Interviewer: A phenylalanine sits among lysines and arginines on a helix of our target, tRNA-uridine aminocarboxypropyltransferase from Halobacteriovorax, or possibly one domain of it.

The target sequence is: MNKEQYLANKEKQRKKFEEVQRRKTCLNCRRSENSCLCSEIKSFDTATRFVLLMHPMEAKKEKVGTGRLTKASLKNSQVIMGIDFSHDKEVNELINDPKNICYVMYPGKNAVNISEEKFSYDKEKRLVVFIIDATWPCAKKMMKLSNNLLDLPRVCFTPTKRSRFEIKHQPMEYCLSTIESVHYFLDDLQKQGIENLQGEHEGLLNTLDALVQYQLHCENDPDRQTYRRNAHTPYEKRRKSVKWKTRTLFVD

The starting minibinder, 85 residues long, is: SSDELAEIIEEDIEDFRAYALERLAELEGDRDNEEARDALYAEIMIHDATLFYVYENGYITEDQYERLDDMLTEIELIQYNFFFN

Co-folded model of the target and the binder:
């Protein structure tokens, strides 16, 4: 790759980023006009404590994103904002509490894959799972900066299928990761007897489907006042590296 | 060669660092400027995505990637502390 090719790829990455921001802005504009998405959220309880780690810039721009919808669905959860969590008081209080056993959902050869092996930990303690709600490059940076998270044992899972989305209508390329990851993780915890959810976690996928439909509606409305002057054309969903997107929280 | 590409990327990141530091100095009396904050964050994200693409496709070594990523991370920390601290 020479300098010209590098700069061309950087311009391609810029256009991808700008399209993602446009989609987020469009979803935010629709939120006040359609309260049905918020009213469709059914919160449920878990024995596991979920801690969603969010970059403040992403949290501010994504008022109706998968991370926030995941938080809204999980009664036993919290959001902590930052990029370097090494000295975060809330994070360190959770890690240092002897009643907790803490894992970070992050790939690696030493990660326990609960789809493939028994999740063995001290069951007298409360399981606490940190989830980094970010794209892979951003998640890698947040982990690299956060020495306390780097010292935690890791957990991951293997997604079972993508056929839950209608492939005939092309899968959503931006879909993802946090809300679907929590769903499959909870499904595996239930299979191992750690959780007893009685199907309540299916609400996460139902909420994701609703978000996807709102996003598709926004993309197919060229008369949206926010985007008319930008000469935007609704995208056919482009093929992306599905391995990269679906593995934001997984290995291999 | 991967060394030539790493030098190209390093120069691009250093140009961004110089721009970002100058921009933050201009904003010293306006730390609540959301438009400027968002524009600088966008550049971090575009650099991160571009560098990761180059590494993931094998155009640079892991050692080269980690060094260049450390440079971007330093810039992001400077901006983060300016706008959020």
């Amino acid at each position: 790759m020479n300098k010209e090719q590098y700069l061309a790829n950087k311009e391609k990455q810029r256009k991808k980023f700008e399209e993602v921001q446009r989609r987020k802005t469009c979803l935010n504009c629709r939120r006040s006009e359609n309260s049905c998405l918020c009213s469709e959220i059914k919160s449920f309880d878990t024995a596991t404590r979920f801690v969603l780690l969010m970059h403040p810039m992403e949290a501010k721009k994504e008022k109706v994103g998968t991370g926030r919808l995941t938080k809204a669905s999980l009664k036993n959860s919290q959001v902590i904002m930052g990029i370097d969590f090494s000295h975060d008081k809330e994070v360190n209080e959770l890690i240092n509490d002897p009643k907790n056993i803490c894992y970070v959902m992050y790939p690696g050869k030493n990660a326990v894959n609960i789809s493939e092996e028994k999740f063995s930990y001290d069951k007298e303690k409360r399981l606490v799972v940190f989830i980094i709600d970010a794209t892979w490059p951003c998640a890698k940076k947040m982990m690299k900066l956060s020495n306390n998270l780097l010292d935690l044992p890791r957990v991951c899972f293997t997604p079972t299928k993508r056929s839950r989305f209608e492939i005939k209508h092309q899968p959503m390329e931006y879909c993802l990761s946090t809300i679907e990851s929590v769903h499959y993780f909870l499904d595996d915890l239930q299979k191992q007897g750690i959780e007893n959810l009685q199907g309540e976690h299916e609400g996460l996928l139902n909420t994701l489907d609703a978000l996807v439909q709102y996003q598709l509606h926004c993309e197919n409305d060229p008369d949206r006042q926010t985007y008319r002057r930008n000469a935007h054309t609704p995208y056919e969903k482009r093929r992306k590296s599905v391995k990269w997107k679906t593995r934001t929280l997984f290995v291999d | 060669s991967s060394d030539e590409l790493a030098e190209i990327i390093e120069e691009d990141i250093e140009d961004f660092r110089a721009y970002a530091l100058e921009r933050l100095a201009e904003l010293e009396g306006d730390r609540d400027n959301e438009e400027a904050r968002d524009a600088l964050y966008a550049e971090i994200m575009i650099h991160d995505a571009t560098l990761f693409y180059v590494y993931e496709n094998g155009y640079i070594t892991e050692d080269q990637y980690e060094r260049l990523d450390d440079m971007l991370t330093e810039i992001e920390l400077i901006q983060y502390n300016f706008f959020f601290n």

How do they meet?

Designer: The binder's second helix covers that residue, target Phe17, and its third lies against target Pro56, Ile83 and several lysines. All structures and binding effects here come from evaluating computer models, with nothing measured.

Interviewer: What happens with the binder changes Ile46Arg+Val54Leu+Tyr80Phe?

Designer: That candidate ranks far worse. Originally, Ile46 rests against target Lys10, Arg14 and Phe17, Val54 grazes Met1 and Tyr6, and Tyr80 meets Pro56 and Ile83. Now no reliable binding arrangement emerges. Arginine may be repelled by its positive neighbours, but the three changes cannot be separated.

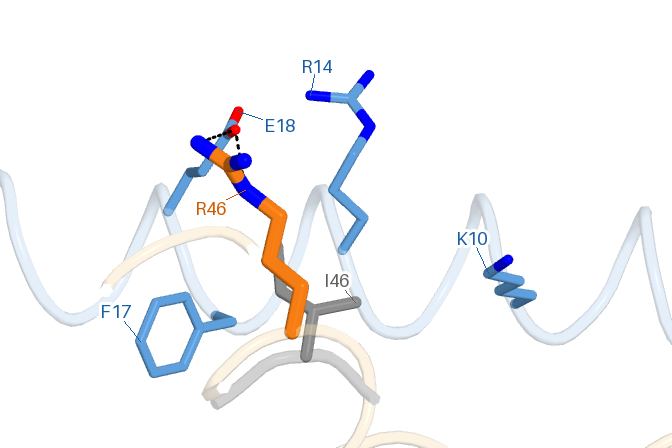
Ile46Arg near target Lys10, Arg14, Phe17 and Glu18, with the old side chain gray, the new one orange and target residues blue. These views use one predicted model apiece and draw its polar contacts as dashes; the text follows the consensus of the predictions, so the two can differ.

Interviewer: And Ile46Phe alone?

Designer: It is expected to be a much weaker binder, again without a dependable placement. Phenylalanine keeps the hydrophobic character, so I infer that the space among target Lys10, Arg14 and Phe17 suits a compact side chain.

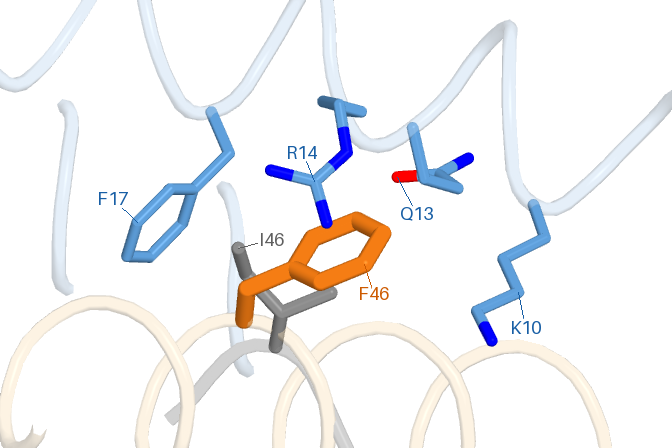
Ile46Phe with target Lys10, Gln13, Arg14 and Phe17.

Interviewer: What about Glu34Asp, on the second helix?

Designer: It ranks better and becomes the incumbent. Neither acid makes a lasting contact with the target. Elsewhere, binder Met45 gains target Met57 and Cys138, Phe84 trades Met57 for Met81, and Arg37 leaves Met57. Any benefit seems indirect, and these contacts do not establish its cause.

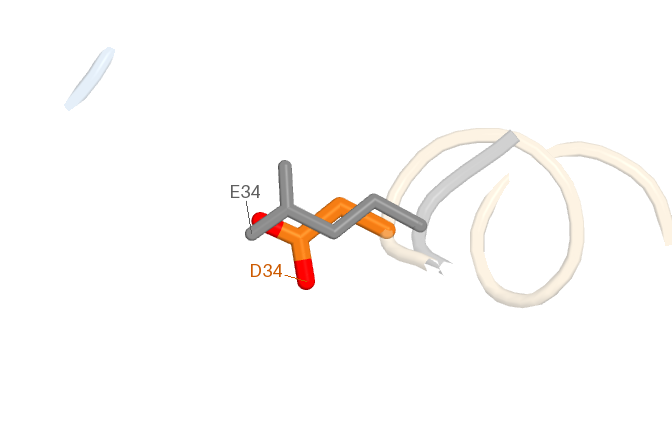
Glu34Asp, with no target residue near enough to draw.

Interviewer: Keeping Asp34, how does Arg37Asn+Asp38Glu+Thr73Glu fare?

Designer: Far worse than the incumbent in the ranking, and it docks differently. Binder Asp38 loses its salt bridge to target Lys60, which Arg37 also sits near, and both replacements end up by Leu27. Position 73, on the third helix, leaves target Lys141 and Leu145 for Pro56. No single change can be blamed.

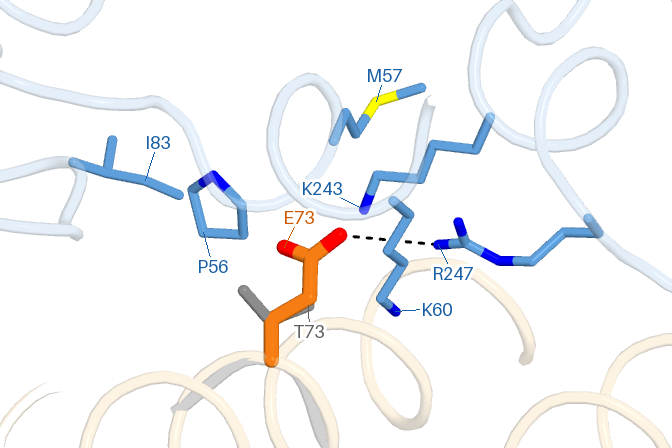
Thr73Glu, with the old binder laid onto the new pose, among target Pro56, Met57, Lys60, Ile83, Lys243 and Arg247.

Interviewer: Phe84Tyr, near the binder's end?

Designer: It is predicted to weaken binding. The ring keeps target Pro56 but swaps Met81 for Met57, and as the binder moves, its Glu76 and Leu77 lose Ile83. The added hydroxyl may be awkward on this nonpolar patch.

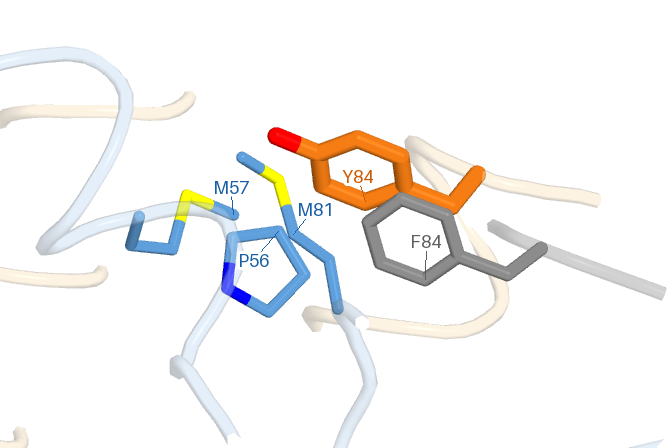
Phe84Tyr with target Pro56, Met57 and Met81.

Interviewer: And Met45Ala+Asp48Trp+Asp70Asn?

Designer: This candidate ranks far worse, with no trustworthy pose. It removes the side chain touching target Phe17, Met57 and Cys138, along with the charges paired with Lys141 and Lys144. Any of those losses, or tryptophan's bulk, could be responsible.

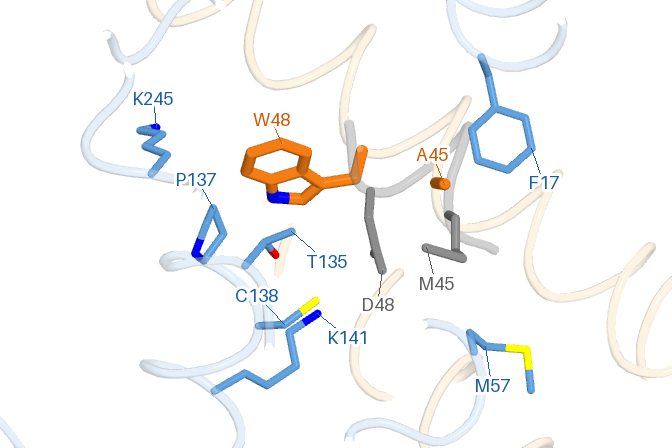
Met45Ala and Asp48Trp with target Phe17, Met57, Thr135, Pro137, Cys138, Lys141 and Lys245.

Interviewer: What does Asp48Glu do?

Designer: The prediction is much weaker binding. The salt bridge to target Lys141 survives, but the binder moves, separating its Met45 from Met57 and its Phe84 from Met81. Perhaps the extra methylene can only be accommodated by displacing the helix, so matching the charge is not enough.

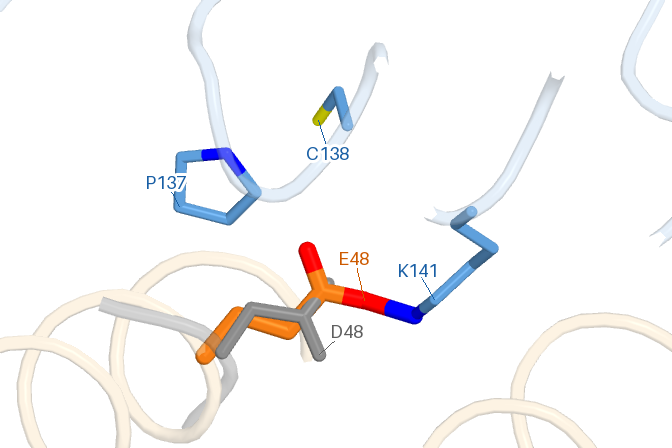
Asp48Glu with target Pro137, Cys138 and Lys141.

Interviewer: How about Met45Leu?

Designer: It ranks far worse. Methionine spans target Phe17, Met57 and Cys138, whereas leucine keeps only Phe17. Binder Asp38 also loses its bridge to Lys60. Leucine is hydrophobic too, but probably lacks the reach to cross this gap.

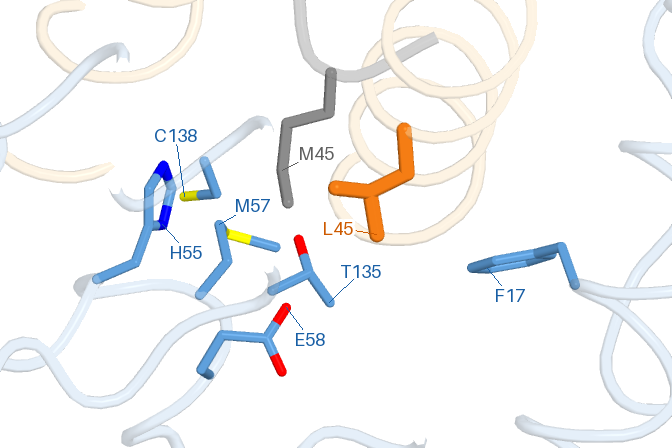
Met45Leu with target Phe17, His55, Met57, Glu58, Thr135 and Cys138.

Interviewer: Tyr53Pro?

Designer: A much weaker binder is expected. Tyrosine lies against target Asn9, while proline finds no stable partner. Proline also lacks the backbone hydrogen that a helix needs, so it may distort the second helix.

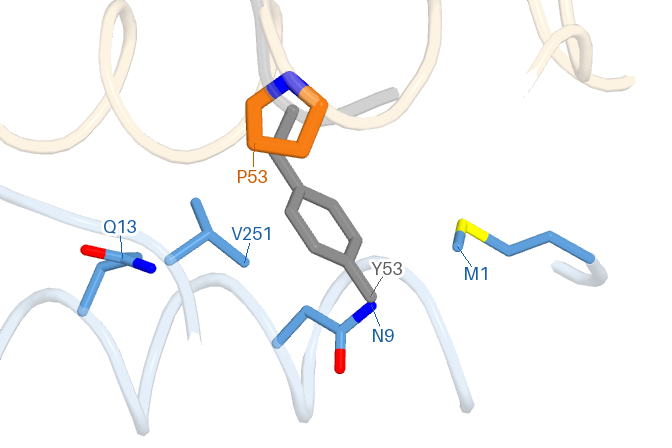
Tyr53Pro with target Met1, Asn9, Gln13 and Val251.

Interviewer: And Ala49Gly, one turn earlier?

Designer: That ranks worse. Alanine's methyl group rests on target Gln13, which glycine only brushes. Losing that small contact and making the helix more flexible could both contribute.

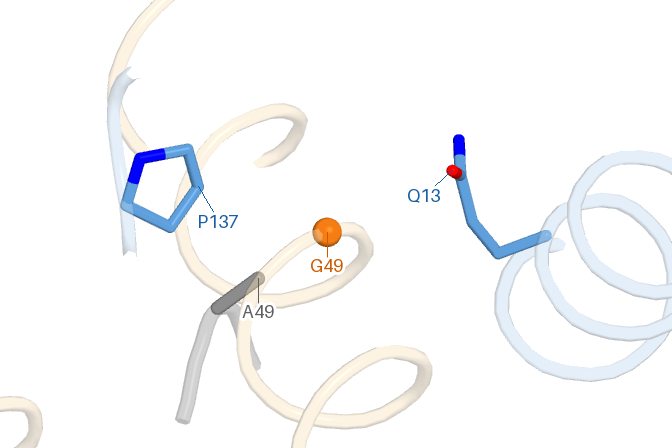
Ala49Gly with target Gln13 and Pro137.

Interviewer: What comes of Val54Asp?

Designer: It is predicted to weaken binding greatly. Valine only skims target Met1 and Tyr6, and aspartate does likewise, adding a faint touch on Asn9. Those contacts explain little. My inference is that a charge is costly in this nonpolar corner, where it gains no salt bridge.

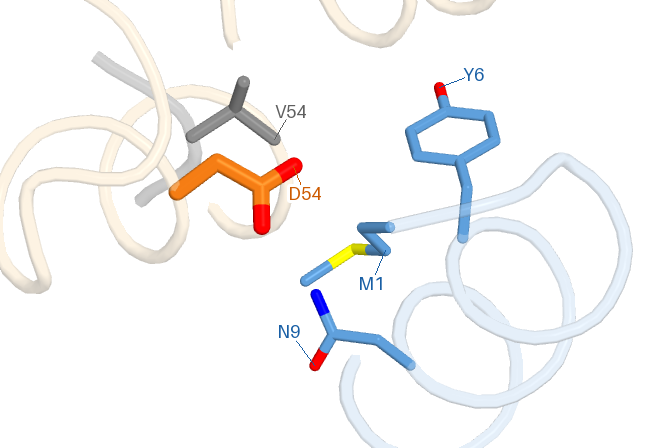
Val54Asp with target Met1, Tyr6 and Asn9.

Interviewer: Back on the third helix, Tyr80Arg?

Designer: It ranks far worse. The tyrosine covers target Pro56, Gly82 and Ile83, but arginine holds none of them. The binder shifts, and its Met45 leaves target Met57 and Cys138 for Phe250. A flexible, charged chain seems a poor substitute for a flat ring here.

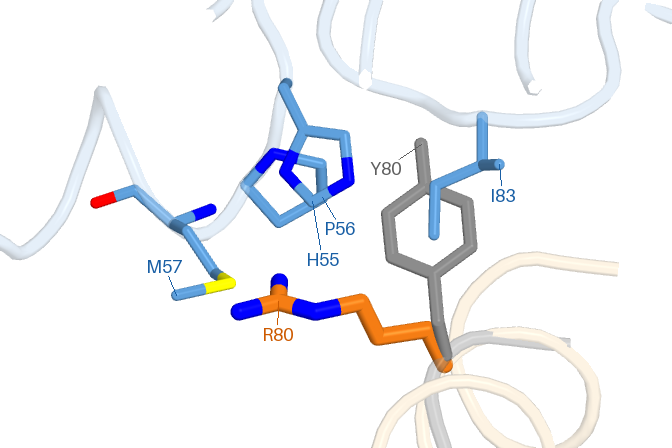
Tyr80Arg, with the old binder laid onto the new pose, beside target His55, Pro56, Met57 and Ile83.

Interviewer: How does Arg37Lys+Tyr53Ile+Tyr59Phe compare?

Designer: It ranks about level, so the incumbent stays. Binder Lys37 lacks arginine's close approach to the like-charged target Lys60. Ile53 only lightly meets Asn9, Gln13 and Arg247, and Phe59, in a binder loop, keeps tyrosine's contact with Met1. Each change may be tolerated, or gains and losses may cancel.

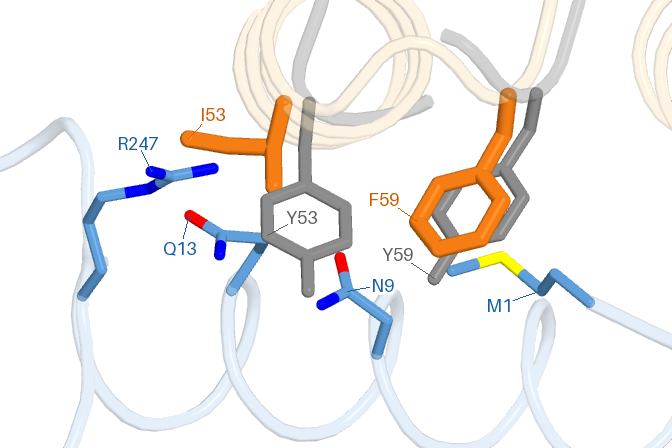
Tyr53Ile and Tyr59Phe with target Met1, Asn9, Gln13 and Arg247.

Interviewer: And Tyr53Gln by itself?

Designer: It is expected to be a weaker binder. Glutamine gives up the contact with target Asn9 and forms a hydrogen bond to Gln13. That bond may not repay the lost nonpolar bulk, which isoleucine partly retains.

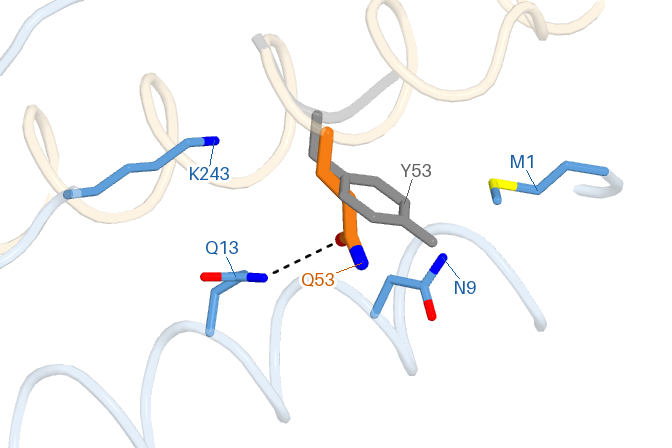
Tyr53Gln with target Met1, Asn9, Gln13 and Lys243.

Interviewer: What about Phe84Leu?

Designer: This one ranks worse. Phenylalanine touches target Pro56 and Met81, and leucine holds neither. Taken with the tyrosine result, that suggests the spot favors a full ring without a polar tip.

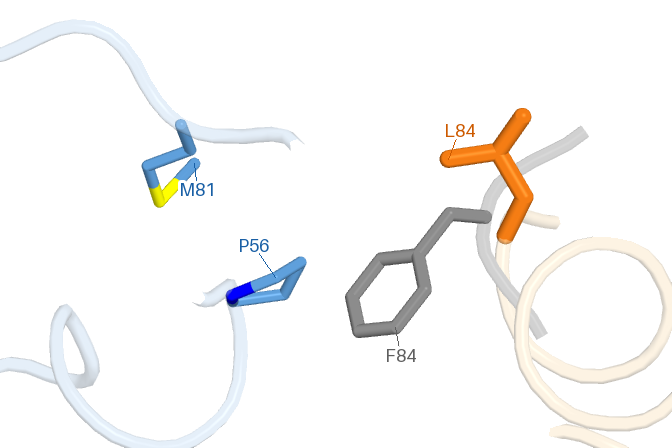
Phe84Leu with target Pro56 and Met81.

Interviewer: Tyr41Phe+Met45Phe+His47Asn, all on the second helix?

Designer: Together they are predicted to strengthen binding, making this the new incumbent. Binder Phe41 keeps target His55 and Met57 but lets go of Pro56. Phe45 keeps Phe17 and Met57 and exchanges Cys138 for His55. Asn47 preserves histidine's hydrogen bond to Lys10. Binder Arg37, Asp38 and Phe84 also gain Met57. The two rings plausibly form a snug hydrophobic cluster, though no change earns the credit alone.

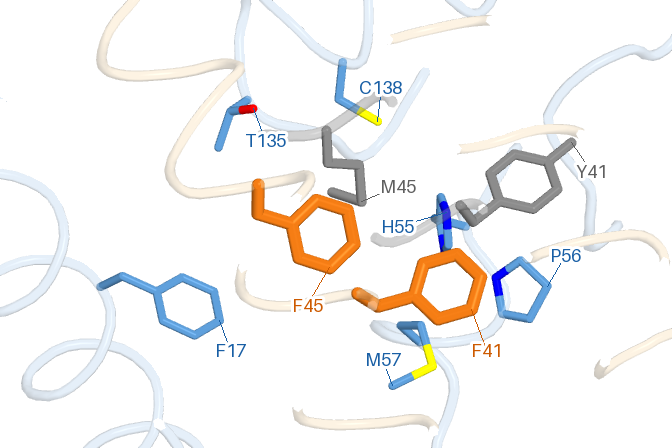
Met45Phe and Tyr41Phe with target Phe17, His55, Pro56, Met57, Thr135 and Cys138.

Interviewer: Building on that, Glu26Lys+Ala42Val+Glu76Leu?

Designer: The candidate ranks far worse. On the first helix, position 26 loses its glancing contact with target Lys240. Val42 still touches Phe17, but the binder moves and its Ile46 loses that ring. Leu76 lies against Ile83 and Lys141, yet cannot make glutamate's hydrogen bond to His55 or salt bridge to Lys141. Those lost bonds are a plausible cause, as is crowding by valine.

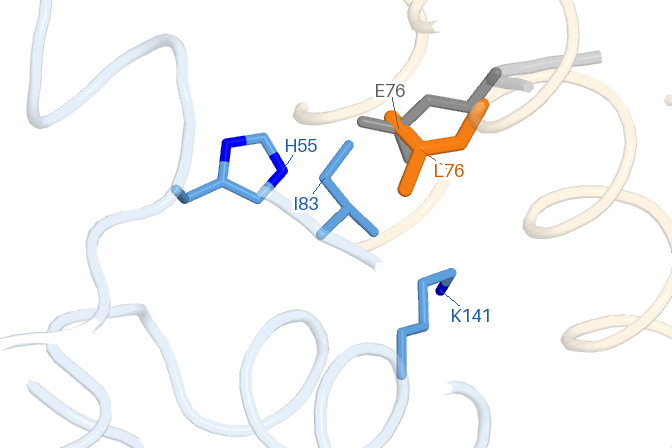
Glu76Leu with target His55, Ile83 and Lys141.

Interviewer: Which design is best overall?

Designer: The one carrying Glu34Asp+Tyr41Phe+Met45Phe+His47Asn. It ranks better than the start and has a confidently modelled interface.

Its sequence is: SSDELAEIIEEDIEDFRAYALERLAELEGDRDNDEARDALFAEIFINDATLFYVYENGYITEDQYERLDDMLTEIELIQYNFFFN

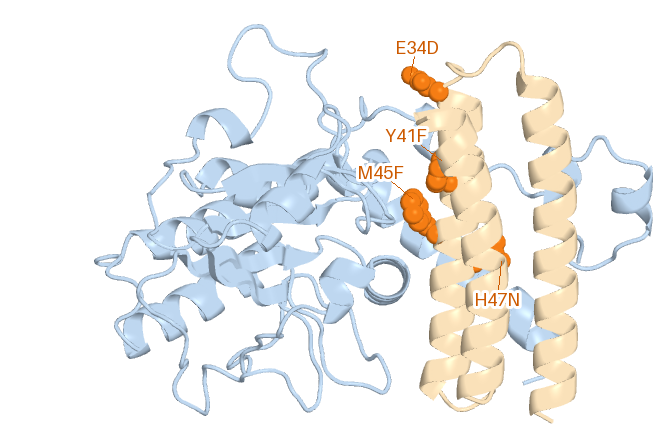
The final complex, with the target pale blue, the binder pale orange and side chains that differ from the start as orange spheres.

Interviewer: So what does this target want from a binder?

Designer: The predictions favor a closely fitted hydrophobic centre. That means compact isoleucine at binder position 46 against target Phe17, and a side chain at 45 that reaches from Phe17 to Met57. The best design uses phenylalanine at both 45 and 41. Around target Pro56, the predictions favor tyrosine at 80 and phenylalanine at 84, and along the target's first helix, alanine at 49 and nonpolar bulk at 53.

Acids meet the surrounding positive charges. Binder Asp48 and Glu76 pair with target Lys141, Asp12 with Lys10, Glu43 with Arg14, Asp38 with Lys60, and Glu66, Asp69 and Asp70 with Lys144. Of these, only position 48 is tested alone, and it prefers the shorter acid.

The predictions argue against larger residues at 46, leucine at 45 or 84, charges at 54 or 80, and glycine at 49 or proline at 53 in the contact helix. Even swaps within one chemical class can be costly when length or shape changes.